# Side-chain changes in a minibinder against a DUF2812 domain-containing protein

Target, from a DUF2812 domain-containing protein: MIKFLSYRKWRQLFNHYMRQNWETDSTDNHFGTIYFSVDSNEELGDTYVALDVGTEVYVEEFDSMNDMERFYKNKADYVPGLQVTIFDY

Starting minibinder, 94 residues: METLNLTGEVLIPGEEGVRVFTEFLEIELDEENKKAVVLNLEILGIDIVSAEVRATSRDRLRVLLIKEDGEEEFIVVRLPLDEEIFEQLKRATV

The two are predicted to dock like this:
């Protein structure tokens, strides 16, 4: 499953799972959810980011939404053409 | 003290989304304390006190930043490591 988050929330989850992995060499997340977001900057443009948490924390960076979707289309939990849903805490 | 000089690109910038490029990272190894620290990391708009690193794969470093306000933030640096350097980093931090 893919879930789109605001960059603020995406960073919160990233830091949370990175800290778990840093402290214990593991995480407690095995739900198969990949978190997408966009980091927008006026000078650097948009950077698309993905957080994939299993026993380790995987992060990928892309130049476009299409590149990100193409990279994940072969994952078991990816739903092709998933719409962007911004969910901000 | 051993110092590694590695060329890489910062993959995930800090909360403000600022990318940092450097020609190489200077990493100080402290095997006695199981710690590795980046000495020359600069991120625009962030005053860094400490940048501890761990290698989790041959092409990614995880970096724990401690900022001057005491807040902690993780970043990921994309940096290809040969096998010997990867094992040296793992040995020094685990």
């Amino acid at each position: 499953m893919i879930k789109f988050l605001s960059y603020r929330k995406w960073r919160q989850l990233f830091n949370h799972y990175m800290r778990q992995n840093w402290e214990t060499d593991s995480t407690d997340n095995h739900f198969g959810t990949i978190y997408f977001s966009v980091d927008s900057n006026e000078e650097l443009g948009d950077t698309y980011v993905a957080l994939d948490v299993g026993t380790e924390v995987y992060v990928e960076e892309f130049d476009s939404m299409n590149d990100m979707e193409r990279f994940y289309k072969n994952k078991a939990d990816y739903v092709p053409g998933l719409q962007v849903t911004i969910f901000d805490y | 003290m051993e110092t590694l000089n590695l060329t890489g690109e910062v993959l995930i910038p800090g909360e403000e989304g600022v990318r940092v490029f450097t020609e190489f990272l200077e990493i100080e190894l402290d095997e006695e304390n199981k710690k590795a620290v980046v000495l020359n990391l600069e991120i625009l708009g962030i005053d860094i006190v400490s940048a501890e690193v761990r290698a989790t794969s041959r092409d990614r470093l995880r970096v724990l930043l401690i900022k001057e306000d005491g807040e902690e933030e993780f970043i990921v640096v994309r940096l290809p490591l040969d096998e010997e350097i990867f094992e040296q980093l793992k040995r020094a931090t685990v």

The site combines a helical surface of the target, including Arg11, Phe14, Met18, Arg19 and Trp22, with the strand residues from Val57 to Glu61. The binder meets it with its own strands. All structures and outcomes here are computed predictions, and real binding may differ. Each variant is made from and compared with the template, the best design so far, which at first is the starting minibinder.

1. What does p.Arg54Leu do, given that Arg54, on binder strand 4, lies against target Trp22 and hydrogen-bonds to its backbone? The variant ranks far worse than the template, and its position on the target cannot be predicted reliably. Leucine offers a nonpolar surface, but its side chain cannot donate a hydrogen bond, so the loss of that bond is a likely cause.

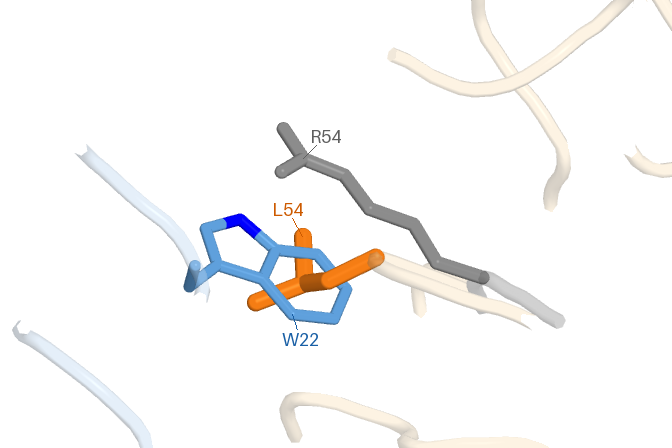
The change p.Arg54Leu beside target Trp22, with the old side chain gray, the new one orange and the target blue. Dashes in these pictures mark polar contacts in a single prediction; a bond that most other predictions lack is treated as absent in the text.

2. Binder Leu11, on strand 1, rests against target Glu61, and binder Arg19, on strand 2, forms a salt bridge with the same glutamate. How does p.Leu11Tyr/p.Arg19Thr fare? The pair is predicted to be about neutral and is not kept. Tyr11 lies against target Val59, while Thr19 has no lasting partner. Binder Gly17 gains a backbone hydrogen bond to target Tyr7, binder Val18 meets target Trp10, and binder Arg62 loses its hydrogen bond to target Asn21. Gains and losses may cancel, or the salt bridge may contribute little.

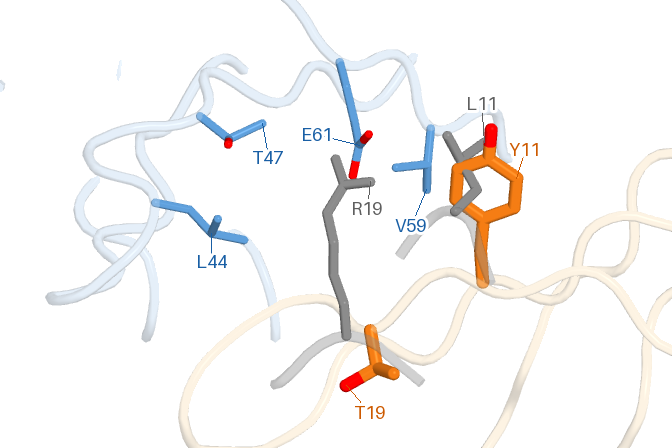
The changes p.Leu11Tyr/p.Arg19Thr with target Leu44, Thr47, Val59 and Glu61.

3. What follows from p.Arg54Val, which puts a compact, strand-favoring residue in place of the arginine that contacts target Trp22? Predicted affinity decreases sharply, and no dependable bound arrangement emerges. Suiting a strand is apparently not enough here, since valine has neither the reach of arginine nor its hydrogen-bonding tip.

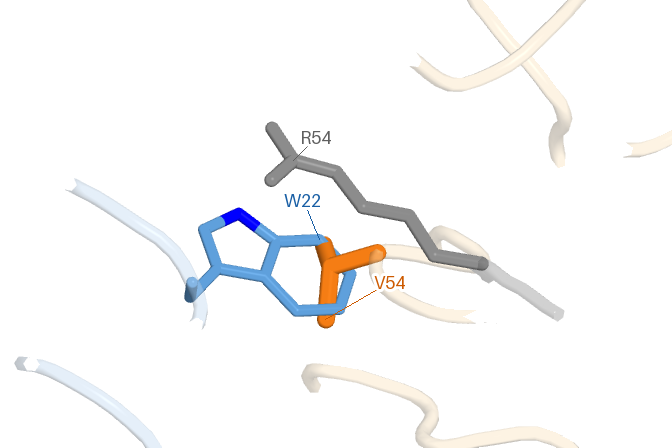
The change p.Arg54Val next to target Trp22.

4. With p.Arg54Ala, the same partner of target Trp22 is trimmed to a methyl group. How does this variant compare? It is far inferior by the score, and its placement is uncertain. Alanine is unlikely to crowd anything, so the simplest reading of the leucine, valine and alanine results is that all of them miss the contacts arginine makes.

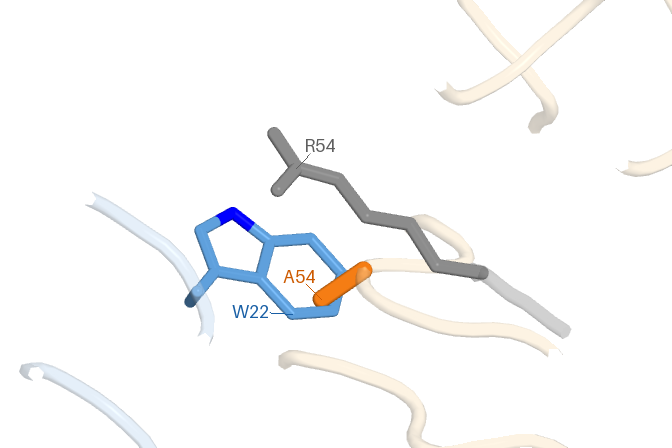
The change p.Arg54Ala, shown with target Trp22.

5. Arg62, on binder strand 5, lies against target Met18 and Trp22 and hydrogen-bonds to target Asn21 and the backbone of Val57. What is the effect of p.Arg62Phe? The result is a much poorer predicted binder, with no trustworthy model of the complex. A phenyl ring could in principle suit methionine and tryptophan, but it is rigid and cannot replace the hydrogen bonds, which probably help locate the binder.

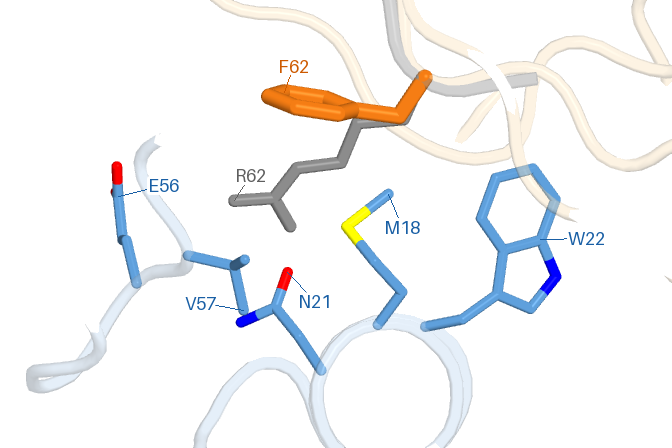
The change p.Arg62Phe among target Met18, Asn21, Trp22, Glu56 and Val57.

6. How does the design respond to p.Arg62Ile, which gives this link between the target's helix and strand a branched aliphatic side chain? It ranks far worse, and the prediction does not settle on a binding mode. Isoleucine and phenylalanine differ in shape but share a lack of polar groups, suggesting that nonpolar contact alone does not satisfy this position.

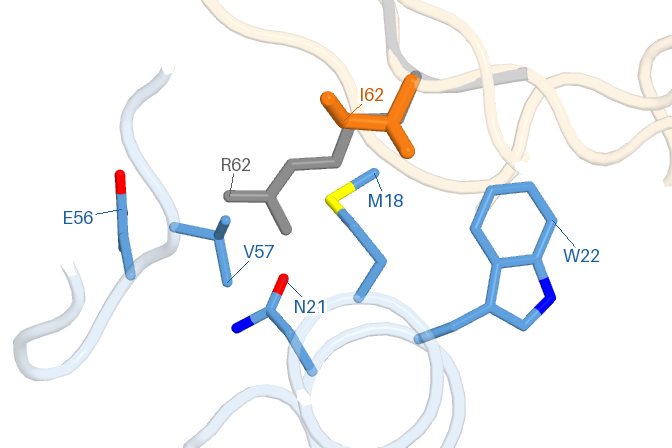
The change p.Arg62Ile with target Met18, Asn21, Trp22, Glu56 and Val57.

7. Glu15 sits in a binder loop and only grazes target Tyr7 and Arg11. What comes of p.Glu15His? Predicted affinity is essentially unchanged, and the template keeps its glutamate. His15 brushes target Tyr7 and Asp39, while binder Pro13 picks up a contact with target Val59. Neither glutamate nor histidine engages the target closely, which may be why this particular exchange matters little.

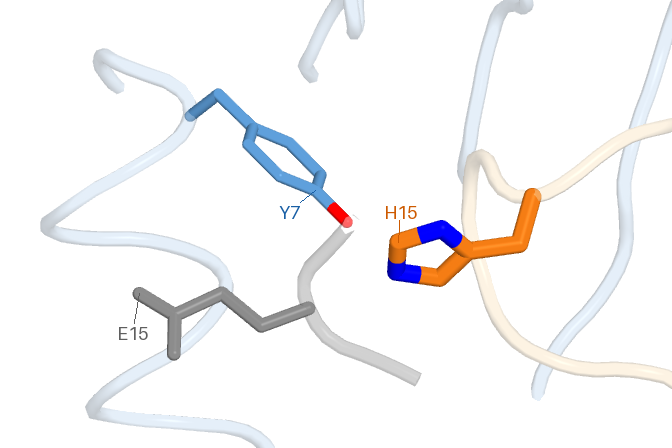
The change p.Glu15His near target Tyr7.

8. Phe86, in the binder's first helix, makes no consistent contact with the target. Where does p.Phe86Arg rank? It ranks far worse than the template, and the binder can no longer be placed with confidence. Interface contacts do not explain this. One possibility is that the phenylalanine helps hold the binder's fold together, a role that a charged side chain would fill poorly.

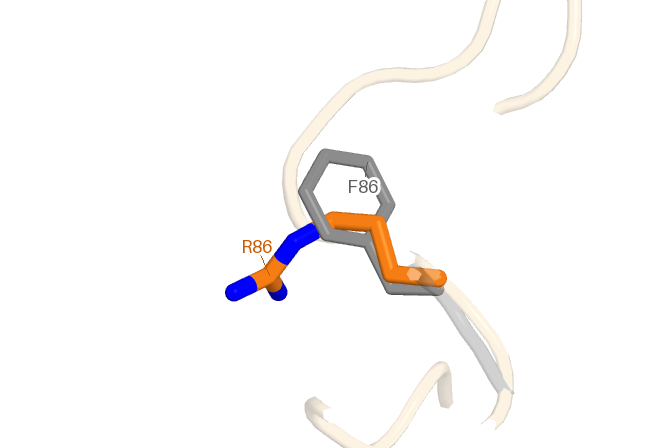
The change p.Phe86Arg, with no target residue near enough to be drawn.

9. Leu64, on binder strand 5, leans on target Trp22. What happens with p.Leu64Glu? The change is predicted to be strongly deleterious and leaves the bound geometry in doubt. Glutamate has only a short nonpolar stretch before its carboxylate, so it may cover the tryptophan poorly. It also adds negative charge where binder Glu52 already touches that residue.

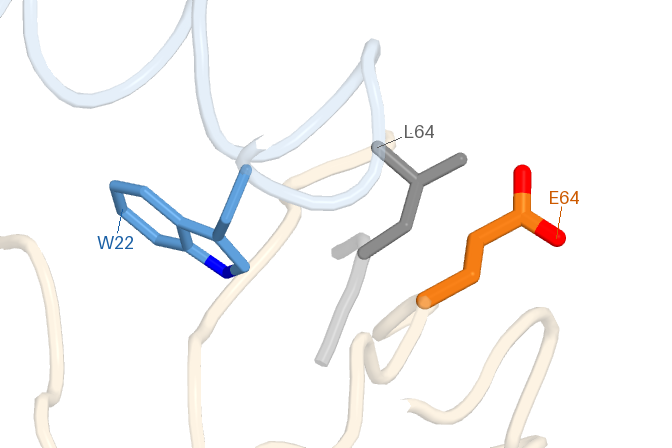
The change p.Leu64Glu beside target Trp22.

10. Phe74, on binder strand 6, nestles among target Phe14, Met18, Arg19 and Trp22, the last of which binder Arg54 also contacts. What does p.Arg54Ile/p.Phe74Tyr give? It gives a far poorer predicted binder, whose contacts cannot be assigned reliably. Losing Arg54 could account for this by itself, judging from the single changes there, so the effect of the added tyrosine hydroxyl remains unknown.

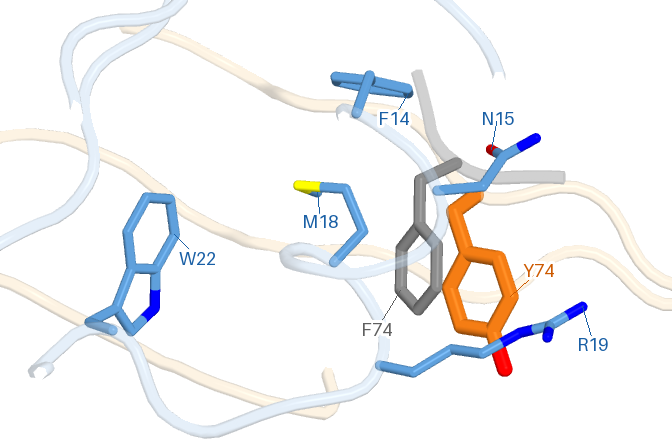
The change p.Phe74Tyr among target Phe14, Asn15, Met18, Arg19 and Trp22.

11. Thr56, on binder strand 4, makes only glancing contact with target Glu56, whereas binder Phe74 lies broadly against the helical surface. How does p.Thr56Tyr/p.Phe74Asp turn out? Predicted affinity decreases greatly, and no convincing complex is modelled. A short, charged aspartate facing target Phe14 and Met18 is a plausible cause, since shielding a carboxylate from water is costly, but the bulkier Tyr56 may contribute too.

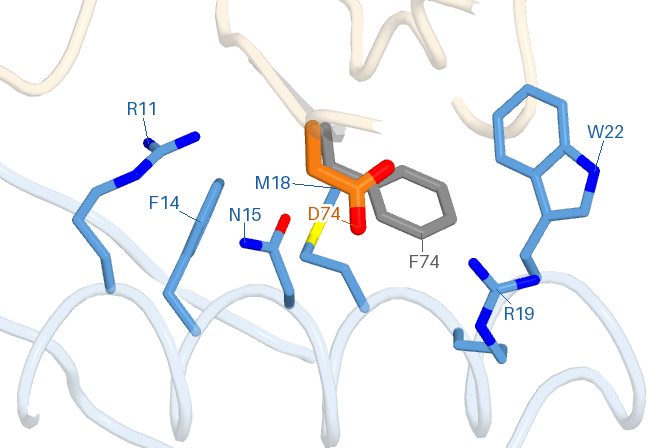
The change p.Phe74Asp with target Arg11, Phe14, Asn15, Met18, Arg19 and Trp22.

12. Pro13, on binder strand 1, makes a backbone hydrogen bond to target Arg11. What results from p.Pro13Asp/p.Phe74Glu, which replaces both this proline and the ring facing the target helix with acidic residues? By the score the variant is far inferior, and how it would sit on the target is unclear. Target Arg11 and Arg19 might seem to invite acids, but any attraction apparently fails to make up for what is lost. The two changes cannot be judged separately.

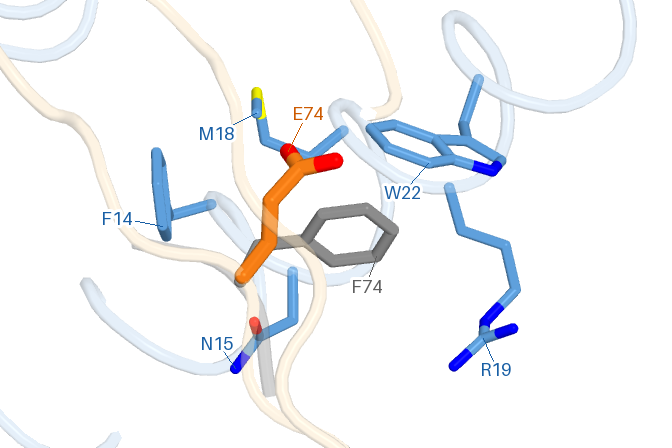
The change p.Phe74Glu with target Phe14, Asn15, Met18, Arg19 and Trp22.

13. Binder Leu64 touches target Trp22, and Val76, on binder strand 6, touches target Phe14 and Met18. What does p.Leu64Lys/p.Val76Glu do? This variant ranks better and becomes the template. Lys64 still lies against Trp22, while Glu76 only skims target Met18 and Val59. Binder Ile12 gains contact with target Phe14 and binder Arg60 hydrogen-bonds to the backbone of target Val59, although binder Arg62 loses its contact with Trp22. Lysine's longer hydrocarbon stem and positive charge may explain why it is accommodated at position 64 when glutamate is not. Neither change is tested alone, so the gain belongs to the pair.

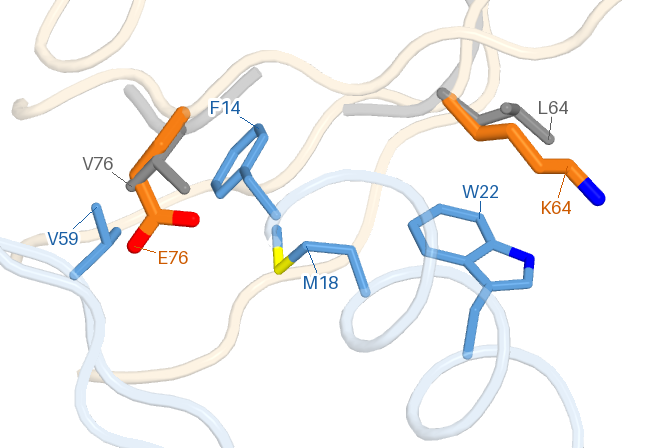
The changes p.Leu64Lys/p.Val76Glu with target Phe14, Met18, Trp22 and Val59.

14. In the new template, binder Arg62 rests on target Met18 and Val57 and hydrogen-bonds to Asn21 and the Val57 backbone. How does p.Arg62Ile fare in this setting? It is predicted to be strongly deleterious, so the arginine stays. Ile62 fits against target Met18, Asn21 and Trp22 but makes neither hydrogen bond. Binder Glu76 gains contact with Met18, while binder Phe74 loses contact with target Phe14. Because nonpolar contact survives at position 62, the missing polar links are the likelier cause.

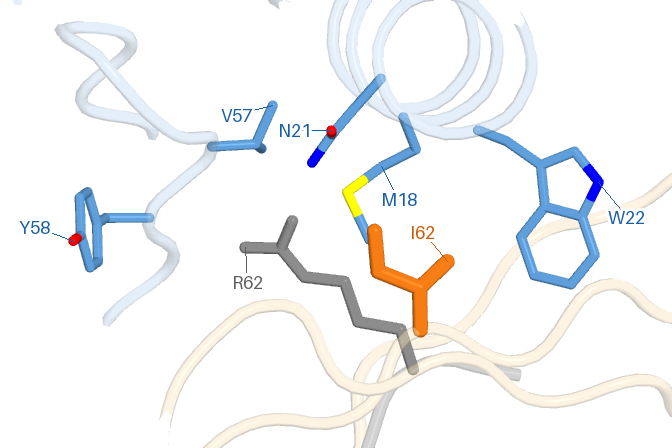
The change p.Arg62Ile among target Met18, Asn21, Trp22, Val57 and Tyr58.

15. What is the effect of p.Pro13Phe, which puts an aromatic ring on the binder residue whose backbone hydrogen-bonds to target Arg11? Predicted affinity increases, and the change joins Lys64 and Glu76 in the template. Phe13 keeps that bond and settles against target Trp10, Phe14, Val49 and Val59, while neighboring binder Ile12 gives up its contacts with Trp10, Phe14 and Val59. Binder Gly14 adds a backbone hydrogen bond to target Tyr7, and binder Val18 meets target Tyr7 and Asp39. The ring probably fills this hydrophobic patch between helix and strands more fully than Ile12 can.

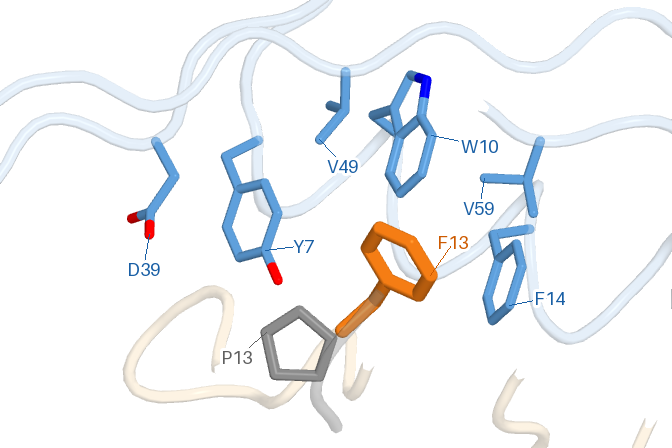
The change p.Pro13Phe with target Tyr7, Trp10, Phe14, Asp39, Val49 and Val59.

16. Glu15, in the nearby binder loop, still makes only faint contact with target Tyr7 and Arg11. What follows from p.Glu15Tyr? The variant is a much poorer predicted binder and is set aside. Tyr15 touches the same residues just as lightly, but binder Phe13 loses its backbone bond to target Arg11 and its contact with target Phe14, and now meets target Glu61. New backbone hydrogen bonds link binder Gly17 to target Asp39 and binder Glu72 to target Arg19. Since histidine is tolerated in the earlier template, the trouble may be that the larger tyrosine shifts the loop and unseats Phe13.

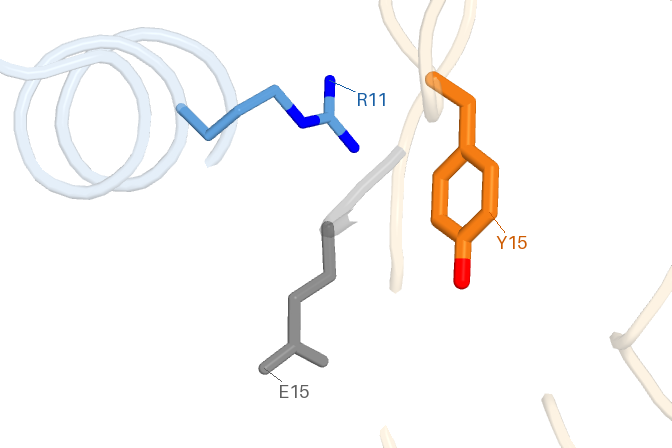
The change p.Glu15Tyr near target Arg11.

The best design overall is variant 15, which carries p.Pro13Phe/p.Leu64Lys/p.Val76Glu. It ranks far better than the starting minibinder, and its interface is predicted with confidence.

Its sequence: METLNLTGEVLIFGEEGVRVFTEFLEIELDEENKKAVVLNLEILGIDIVSAEVRATSRDRLRVKLIKEDGEEEFIEVRLPLDEEIFEQLKRATV

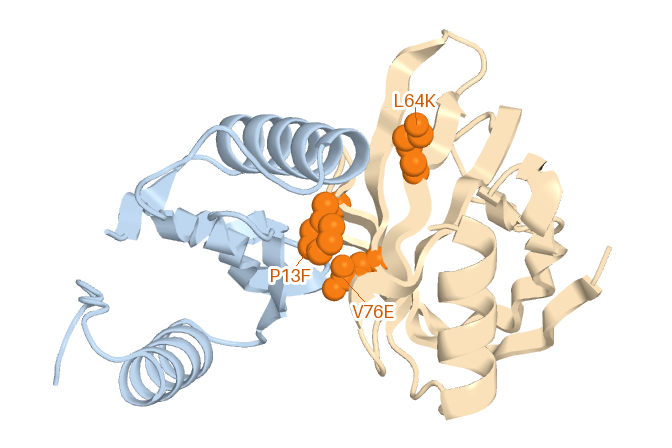
The whole final complex, with the target pale blue, the binder pale orange and the side chains that differ from the start as orange spheres.

Against this target, the predictions favor aromatic packing combined with long side chains that reach the target's backbone. Binder positions 54 and 62 both favor arginine, which hydrogen-bonds to the backbones of target Trp22 and Val57, respectively. Position 13 favors phenylalanine over proline, facing target Trp10, Phe14, Val49 and Val59. Phenylalanine also appears to suit position 74, against the helix, although it is never changed alone. Binder Lys64, lying along target Trp22, is favored together with Glu76. Around these positions, the modelled salt bridges join binder Glu72 to target Arg19, binder Glu73 to target Arg11, and binder Arg60 and Arg78 to target Glu60, though no variant tests them.

The predictions disfavor nonpolar replacements at binder positions 54 and 62, glutamate at 64 and probably acids at 74. They also disfavor arginine at 86 and, alongside Phe13, tyrosine at 15, so a position with little or no target contact is not necessarily free to change.